# Designing a nanobody against a DUF370 protein

The target is a DUF370 domain-containing protein from Eubacteriales, possibly just one domain of it. Its site combines a largely helical face with a neighbouring strand and loop. All structures and binding effects below are computed by a model, not measured.

Target sequence: MNIYFYKIKIVWVIDLYLHLGGDEIVNIKDIVAIMDIEKTTLSPLTREFLKMAEEEGFIKTIIDGEIPKSFIVAYKNGMQVIYLSPLSVTTLYRRYKKLEMLRRQAIG

Starting nanobody (VHH): QVQLVESGGGLVQAGGSLRLSCAASGFTTYITSMRWYRQAPGKEREWVAAIIETIGRTYYADSVKGRFTISRDNAKNTVYLQMNSLKPEDTAVYYCNVRAGSDTSPSREYWGQGTQVTVSA

Predicted structure:
């Protein structure tokens, strides 16, 4: 049993949102992974994952005219969504850590 | 040896068309993207168009969307920029840019020497 499971359940009462670029926000409880596109797609496995996600219609582009730097894997209402974000993993992770710190303070 | 050779630049009247080519050779790692940039006199270099191979998508700057088309000939490992409905504002040196890497080495960025495009009124 993963001890983070209990803390995640408690935090679900507090809705905190990560801004992914453009006008897109996502509840941090729904985020599975934040991945650097260029670095991770050097792996053939990641390329196949994204290819299948595109074919299945799971890809959501946040800003249509901008080259994405990261992809965010999320599950919302039992549905997988993969966001293509123009923001770097460094930026998104920094913001995510700040939100996690606020969540931890709220639950004490 | 990695080489990027651009061609197809020239002088054209407004409303005309040009096709730029960038022949890429000598790459031993996975090409993650092929891109075009441009730099007008006295201005900063700006991105124009991209093929992001890792996700299989093409992207365009707002200023060229609907007029420019980026494409690739996989058999010749050549990327093209078809430029239609050219405007004097499109006058610039156009640069080919390729990024490549592998799961065992970091990605590297490669630039061509550029090709001049001049659009007269």
């Amino acid at each position: 049993m993963n001890i983070y499971f209990y803390k995640i359940k408690i935090v679900w009462v507090i809705d905190l949102y990560l801004h992914l670029g453009g006008d897109e926000i996502v509840n941090i409880k729904d985020i599975v992974a934040i991945m650097d596109i260029e670095k991770t797609t050097l792996s053939p496995l990641t390329r196949e994952f994204l290819k299948m996600a595109e074919e299945e219609g799971f890809i959501k582009t946040i800003i249509d005219g901008e080259i994405p730097k990261s992809f965010i894997v999320a599950y919302k209402n039992g549905m997988q969504v993969i966001y293509l974000s123009p923001l770097s993993v460094t930026t998104l992770y920094r913001r995510y850590k700040k939100l996690e710190m606020l969540r931890r303070q709220a639950i004490g | 040896q990695v080489q990027l050779v651009e061609s197809g630049g020239g002088l054209v009247q407004a409303g005309g068309s040009l096709r730029l080519s960038c022949a890429a050779s000598g790459f031993t790692t996975y090409i993650t993207s092929m891109r075009w940039y441009r730099q007008a006199p006295g201005k900063e270099r700006e991105w124009v168009a991209a093929i992001i191979e890792t996700i299989g998508r093409t992207y365009y700057a707002d200023s060229v969307k609907g007029r420019f088309t980026i494409s690739r000939d996989n058999a010749k490992n050549t990327v093209y920029l078809q430029m239609n409905s050219l405007k004097p504002e499109d006058t610039a040196v156009y640069y080919c840019n390729v990024r490549a890497g592998s799961d065992t080495s970091p990605s590297r960025e490669y630039w061509g020497q550029g090709t001049q495009v001049t659009v007269s009124a």

Numbering runs sequentially along each chain rather than following an antibody scheme. Substitutions always belong to the binder, and each step modifies, and is compared with, the best design so far.

## Step 1: T54D + I55A + R99K

In the binder's CDR2, T54 rests on target T41 and I55 on target P68, while R99 in CDR3 forms a salt bridge with target E38. Predicted affinity falls sharply, and no reliable pose emerges. Adding charge and trimming a hydrophobic side chain may spoil CDR2 packing, but the three effects cannot be separated.

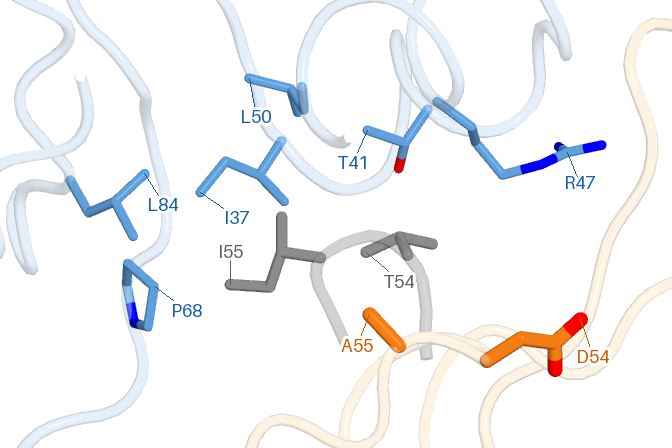
T54D and I55A overlaid on the earlier pose near target T41 and P68, with old side chains gray, new ones orange and target residues blue. Each close-up shows one of several predicted models, with close polar atoms joined by dashes; a bond that most other predictions lack is treated as absent in the text.

## Step 2: I52T + R99Q + S102D

Binder I52 lies against target I67, R99 pairs with target E38, and S102 grazes target L42. Predicted binding is far weaker, with no dependable placement. Plausible costs include a polar group beside I67 and the loss of the charge pair.

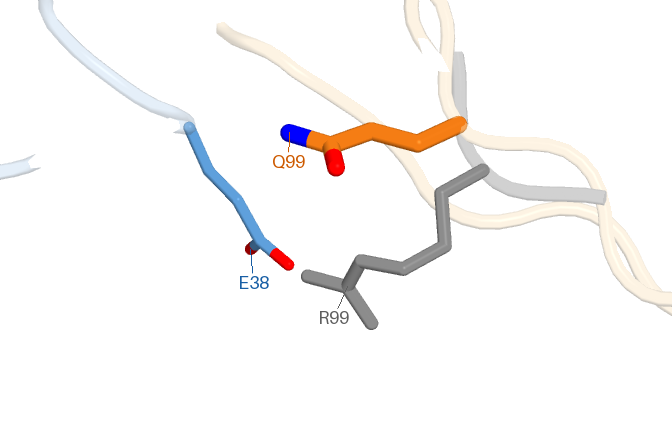
R99Q beside target E38.

## Step 3: Y30E + T54S + S107D

Y30 in CDR1 leans on target R47, T54 touches target T41, and S107 in CDR3 hydrogen-bonds to target E38. The combination is predicted to diminish binding greatly, leaving the pose uncertain. Aspartate might repel E38, and losing the tyrosine ring could also matter.

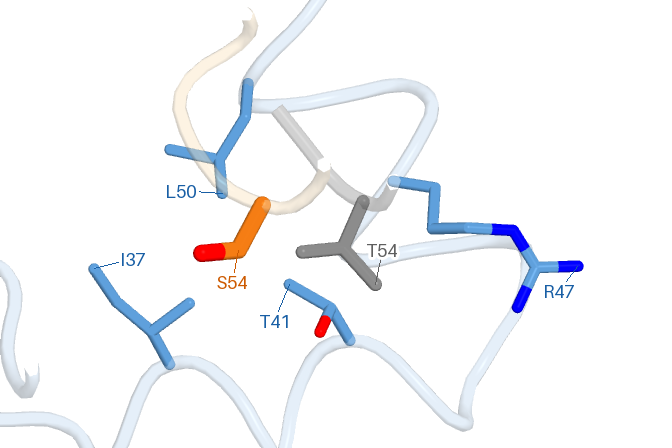
T54S overlaid on the earlier pose near target T41, R47 and L50.

## Step 4: Y59R + G101S + S102T

Y59 in CDR2 covers target loop residues E66, I67 and P68, whereas G101 and S102 only brush target L42. Predicted binding is severely reduced, and the model cannot place the binder reliably. Arginine may be a poor replacement for the flat ring, or the CDR3 changes may be responsible.

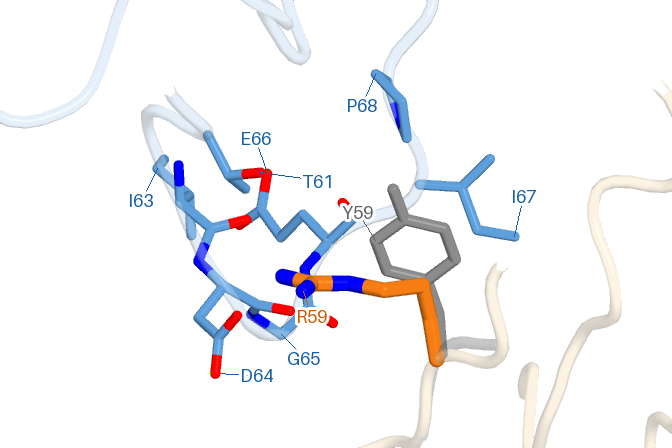
Y59R overlaid on the earlier pose along target G65 to P68.

## Step 5: T32H

T32 in CDR1 just reaches target E38 and L42. Predicted binding is essentially unchanged, so the starting design stays. Histidine packs against both residues, and binder T54 gains contact with target R47. Extra contact evidently need not bring a predicted benefit.

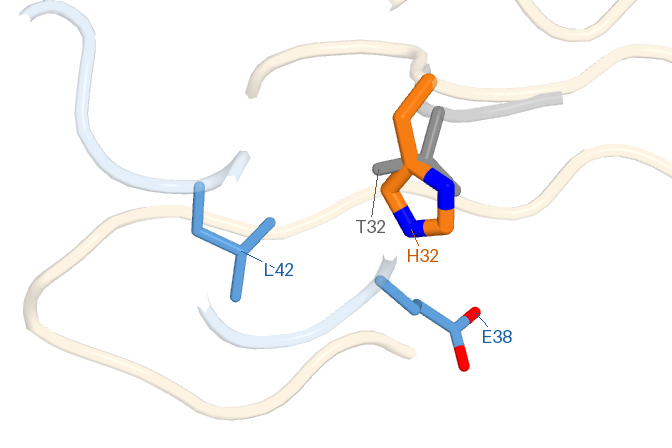
T32H beside target E38 and L42.

## Step 6: Y30W + T54V + I55R

Binder Y30, T54 and I55 touch target R47, T41 and P68, respectively. Predicted affinity drops steeply, and no convincing pose remains. The larger ring or the new charge may fit badly, though neither is tested alone.

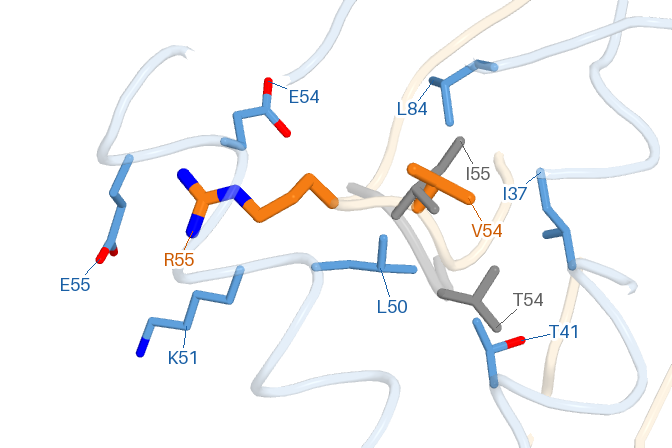
I55R and T54V near target T41, L50 and E54.

## Step 7: I52Y

Binder I52 makes a hydrophobic contact with target I67. With tyrosine here, predicted binding is weaker. The ring still reaches I67, so the contacts do not explain the loss; a compact aliphatic shape may simply fit better.

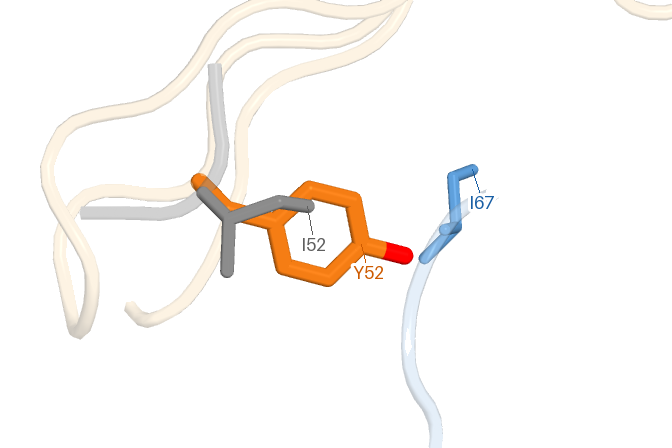
I52Y beside target I67.

## Step 8: G101E

Binder G101 sits at the edge of target L42. This single substitution is predicted to diminish binding severely, and the pose becomes unreliable. Glycine may permit a necessary CDR3 backbone shape, or leave room that a charged side chain would crowd.

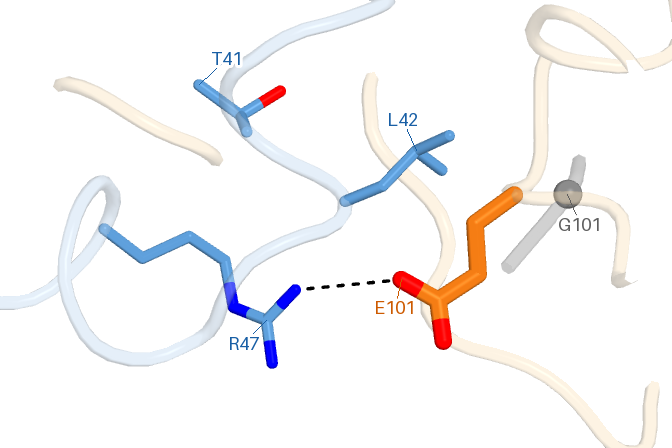
G101E near target T41, L42 and R47.

## Step 9: R99I

Binder R99 supplies the salt bridge to target E38. Predicted affinity rises, making this the best design so far.

Isoleucine packs against E38 instead. Binder T54 gains target R47 and L50, and framework W47 gains target E66. Binder I55, R57 and Y59 lose target P68, L84 and E66, respectively. The salt bridge is dispensable here, and the gain may come from the redistributed packing.

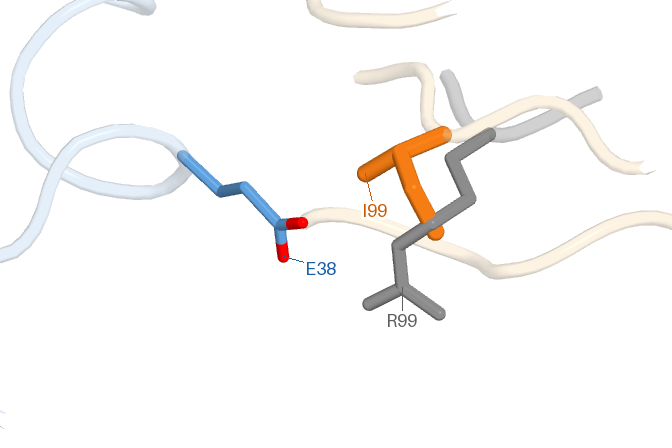
R99I beside target E38.

## Step 10: T32H + I99R + S105T

Binder T32 skims target E38, T41 and L42, I99 rests on E38, and S105 in CDR3 grazes L42. Predicted binding is reduced.

H32 packs on E38 and L42 and the salt bridge returns, but T105 makes no lasting contact. Framework R35 and W47 also lose contacts with the target loop. Undoing the previous gain is a likely contributor.

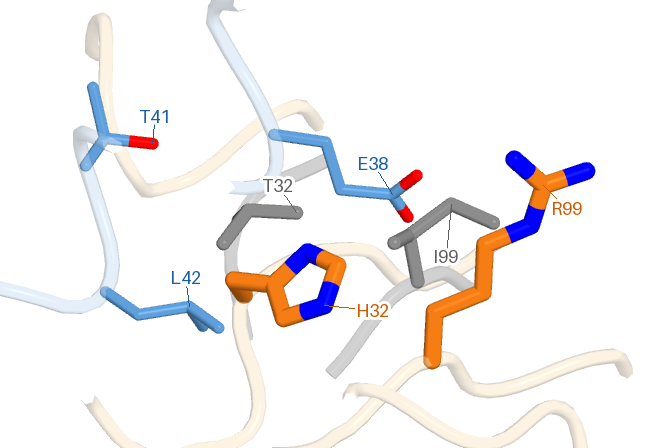
T32H and I99R near target E38, T41 and L42.

## Step 11: T32H + T54I + I55V

Binder T32 lightly touches the helical face, T54 meets target T41, R47 and L50, and I55 now meets target L50 and E54. The trio is predicted to boost binding and is carried forward alongside I99.

H32 settles on target E38, I54 keeps threonine's partners, and V55 reaches target L84. Binder Y59 gains target G65, E66 and I67 as framework contacts there recede. A more hydrophobic residue at 54 may suit the helix, but the credit is shared.

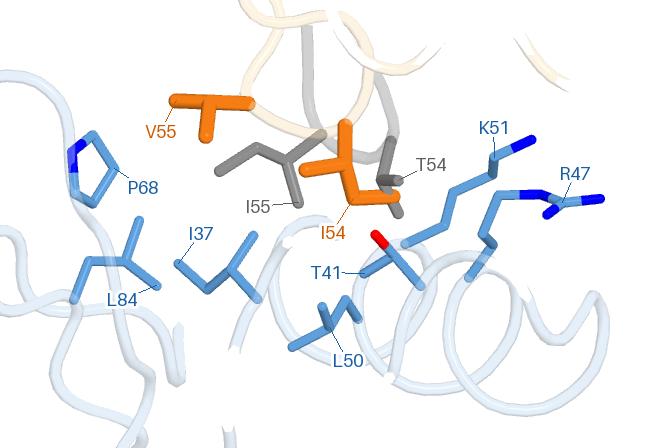
T54I and I55V near target T41, R47, L50 and L84.

## Step 12: Y59L + S102I + S105H

Binder Y59 spans target G65 to P68, while S102 and S105 lie at the fringe of target L42. Predicted affinity falls a long way, with no trustworthy pose. Leucine may cover the loop poorly, and the bulkier CDR3 residues may not fit.

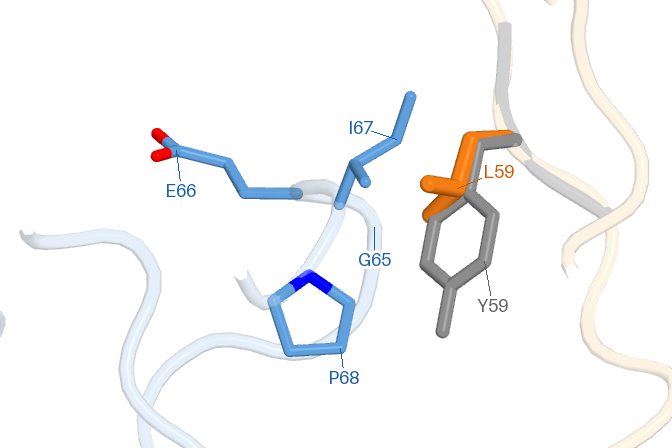
Y59L overlaid on the earlier pose along target G65 to P68.

## Step 13: Y30Q + H32Y + R57Y

Binder Y30 contacts target R47, H32 contacts target E38, and R57 in CDR2 now forms a salt bridge with target D64. Predicted binding is much weaker.

Q30 keeps R47, Y32 hydrogen-bonds to R47 and the target's L42 backbone, and Y57 packs on target E54. The pose shifts, however, separating binder I52 from target I67 and binder I54 from target T41. The new bonds apparently cannot offset the lost packing and charge pair.

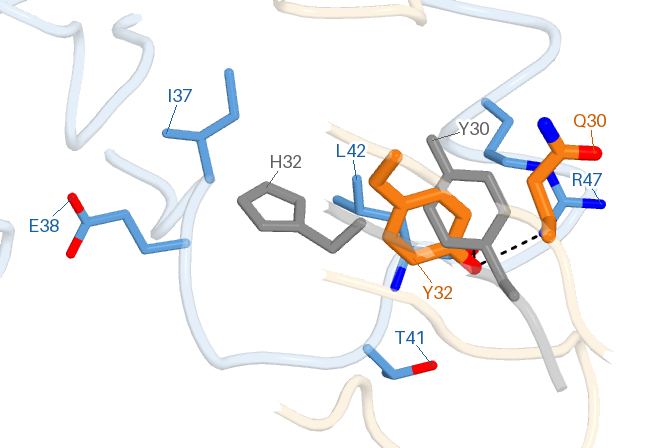
H32Y and Y30Q near target E38, L42 and R47.

## Step 14: I54Y + V55F + R57I

Binder I54 lies on target T41, R47 and L50, V55 on target L84, and R57 pairs with target D64. Predicted binding is greatly reduced, and the placement is uncertain. Two aromatic rings could overcrowd CDR2, while isoleucine cannot form the salt bridge.

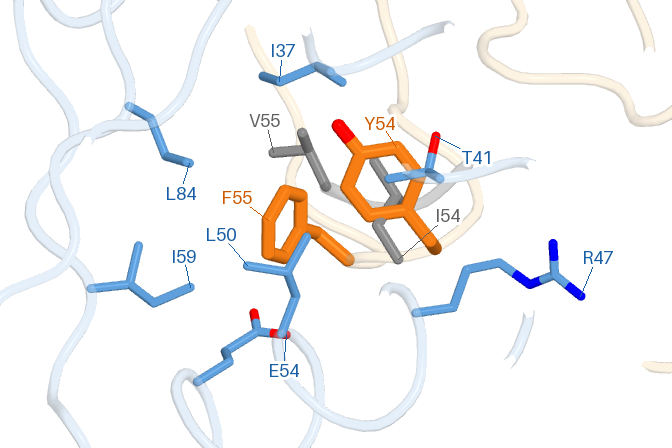
I54Y and V55F near target T41, R47, L50 and L84.

## Step 15: S102V

Binder S102 makes only glancing contact with target L42. Predicted affinity plunges, and no credible pose is found. So light a contact does not explain this; serine's small size and hydroxyl may support the shape of CDR3.

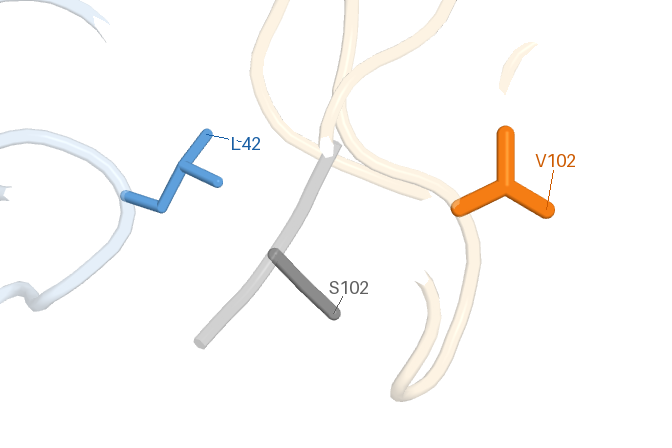
S102V overlaid on the earlier pose beside target L42.

## Step 16: R57K + I99R + S107G

Binder R57 pairs with target D64, I99 packs on target E38, and S107 hydrogen-bonds to E38 while touching target L42. Predicted binding is improved, and all three substitutions are kept.

K57 preserves the D64 salt bridge, R99 restores the one to E38, and G107 only brushes L42. Binder D103 gains target P44, while binder I54 leaves target L50. Glycine may let CDR3 settle differently, which could explain why arginine accompanies a gain here but a loss in step 10.

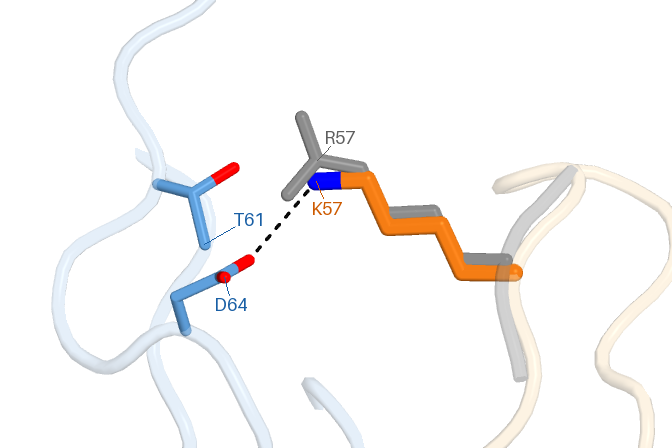
R57K near target T61 and D64.

## Step 17: I52V + S102F + D103L

Binder I52 touches target I67, and S102 grazes target L42. Binder D103 makes a backbone-to-backbone hydrogen bond with L42 and rests on target S43 and P44. Predicted binding is far weaker.

V52 retains I67, and F102 still hardly reaches L42. L103 packs on L42 but loses the hydrogen bond and its other partners, suggesting that CDR3 sits less well.

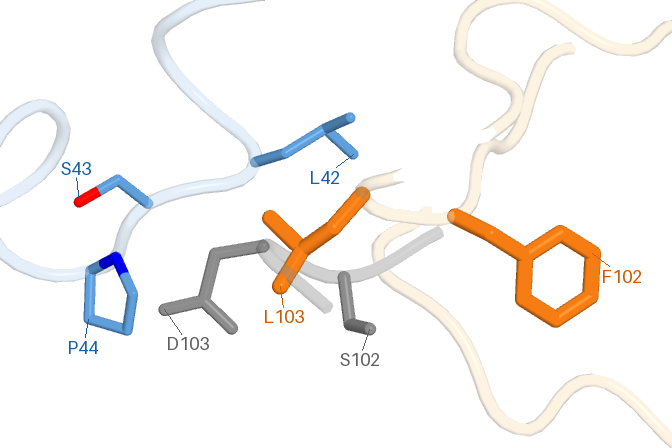
D103L and S102F near target L42, S43 and P44.

## Step 18: H32D + K57R + G107S

Binder H32 rests on target E38, K57 pairs with target D64, and G107 skims target L42. Predicted affinity falls substantially.

D32 has no persistent target contact, perhaps because E38 repels it. R57 keeps the salt bridge and S107 packs on L42, but binder D103 loses target P44. New contacts from binder R35 to E38 and binder I54 to target L50 evidently do not compensate.

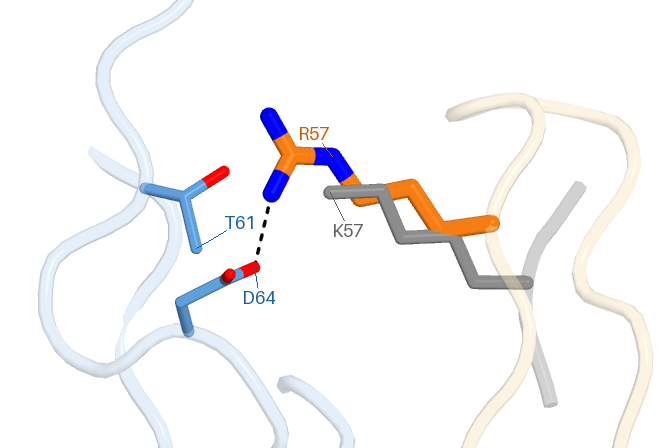
K57R near target T61 and D64.

## What this target wants from a binder

The overall best design comes from step 16 and differs from the start by T32H + T54I + I55V + R57K + S107G. Its predicted binding is far stronger, and its interface is modelled with confidence.

Final sequence: QVQLVESGGGLVQAGGSLRLSCAASGFTTYIHSMRWYRQAPGKEREWVAAIIEIVGKTYYADSVKGRFTISRDNAKNTVYLQMNSLKPEDTAVYYCNVRAGSDTSPGREYWGQGTQVTVSA

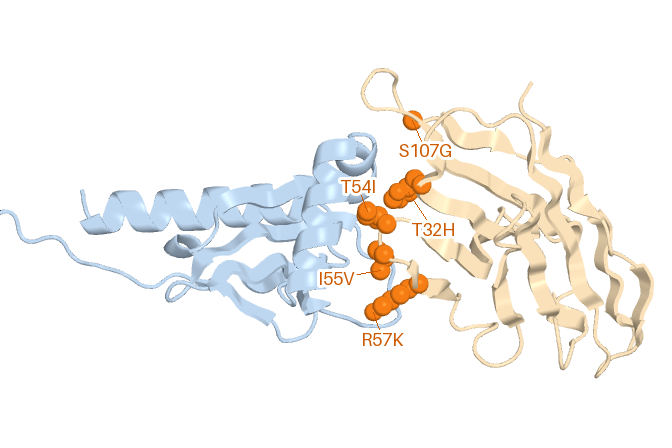
The final complex, with the target pale blue, the binder pale orange and side chains that differ from the start as orange spheres.

On the target loop, the predictions favor hydrophobic cover: binder W47 and I52 against I67, V55 against P68, and the Y59 ring across G65 to P68. On the helical face, they favor binder Y30 against R47, I54 against T41 and R47, and H32 against E38, although histidine alone is neutral.

Positive charges at binder 57 and 99 meet target D64 and E38, though isoleucine at 99 can also serve, depending on the other substitutions. In CDR3, the predictions favor keeping G101 and S102 small, with D103 backbone-bonded to target L42 and resting on S43 and P44.

The clearest substitutions to avoid are I52Y, G101E and S102V, each predicted to weaken binding on its own. Acidic residues near target E38, aromatics at binder 54 and 55, and loss of the Y59 ring also look unfavorable, but that evidence comes only from combined changes.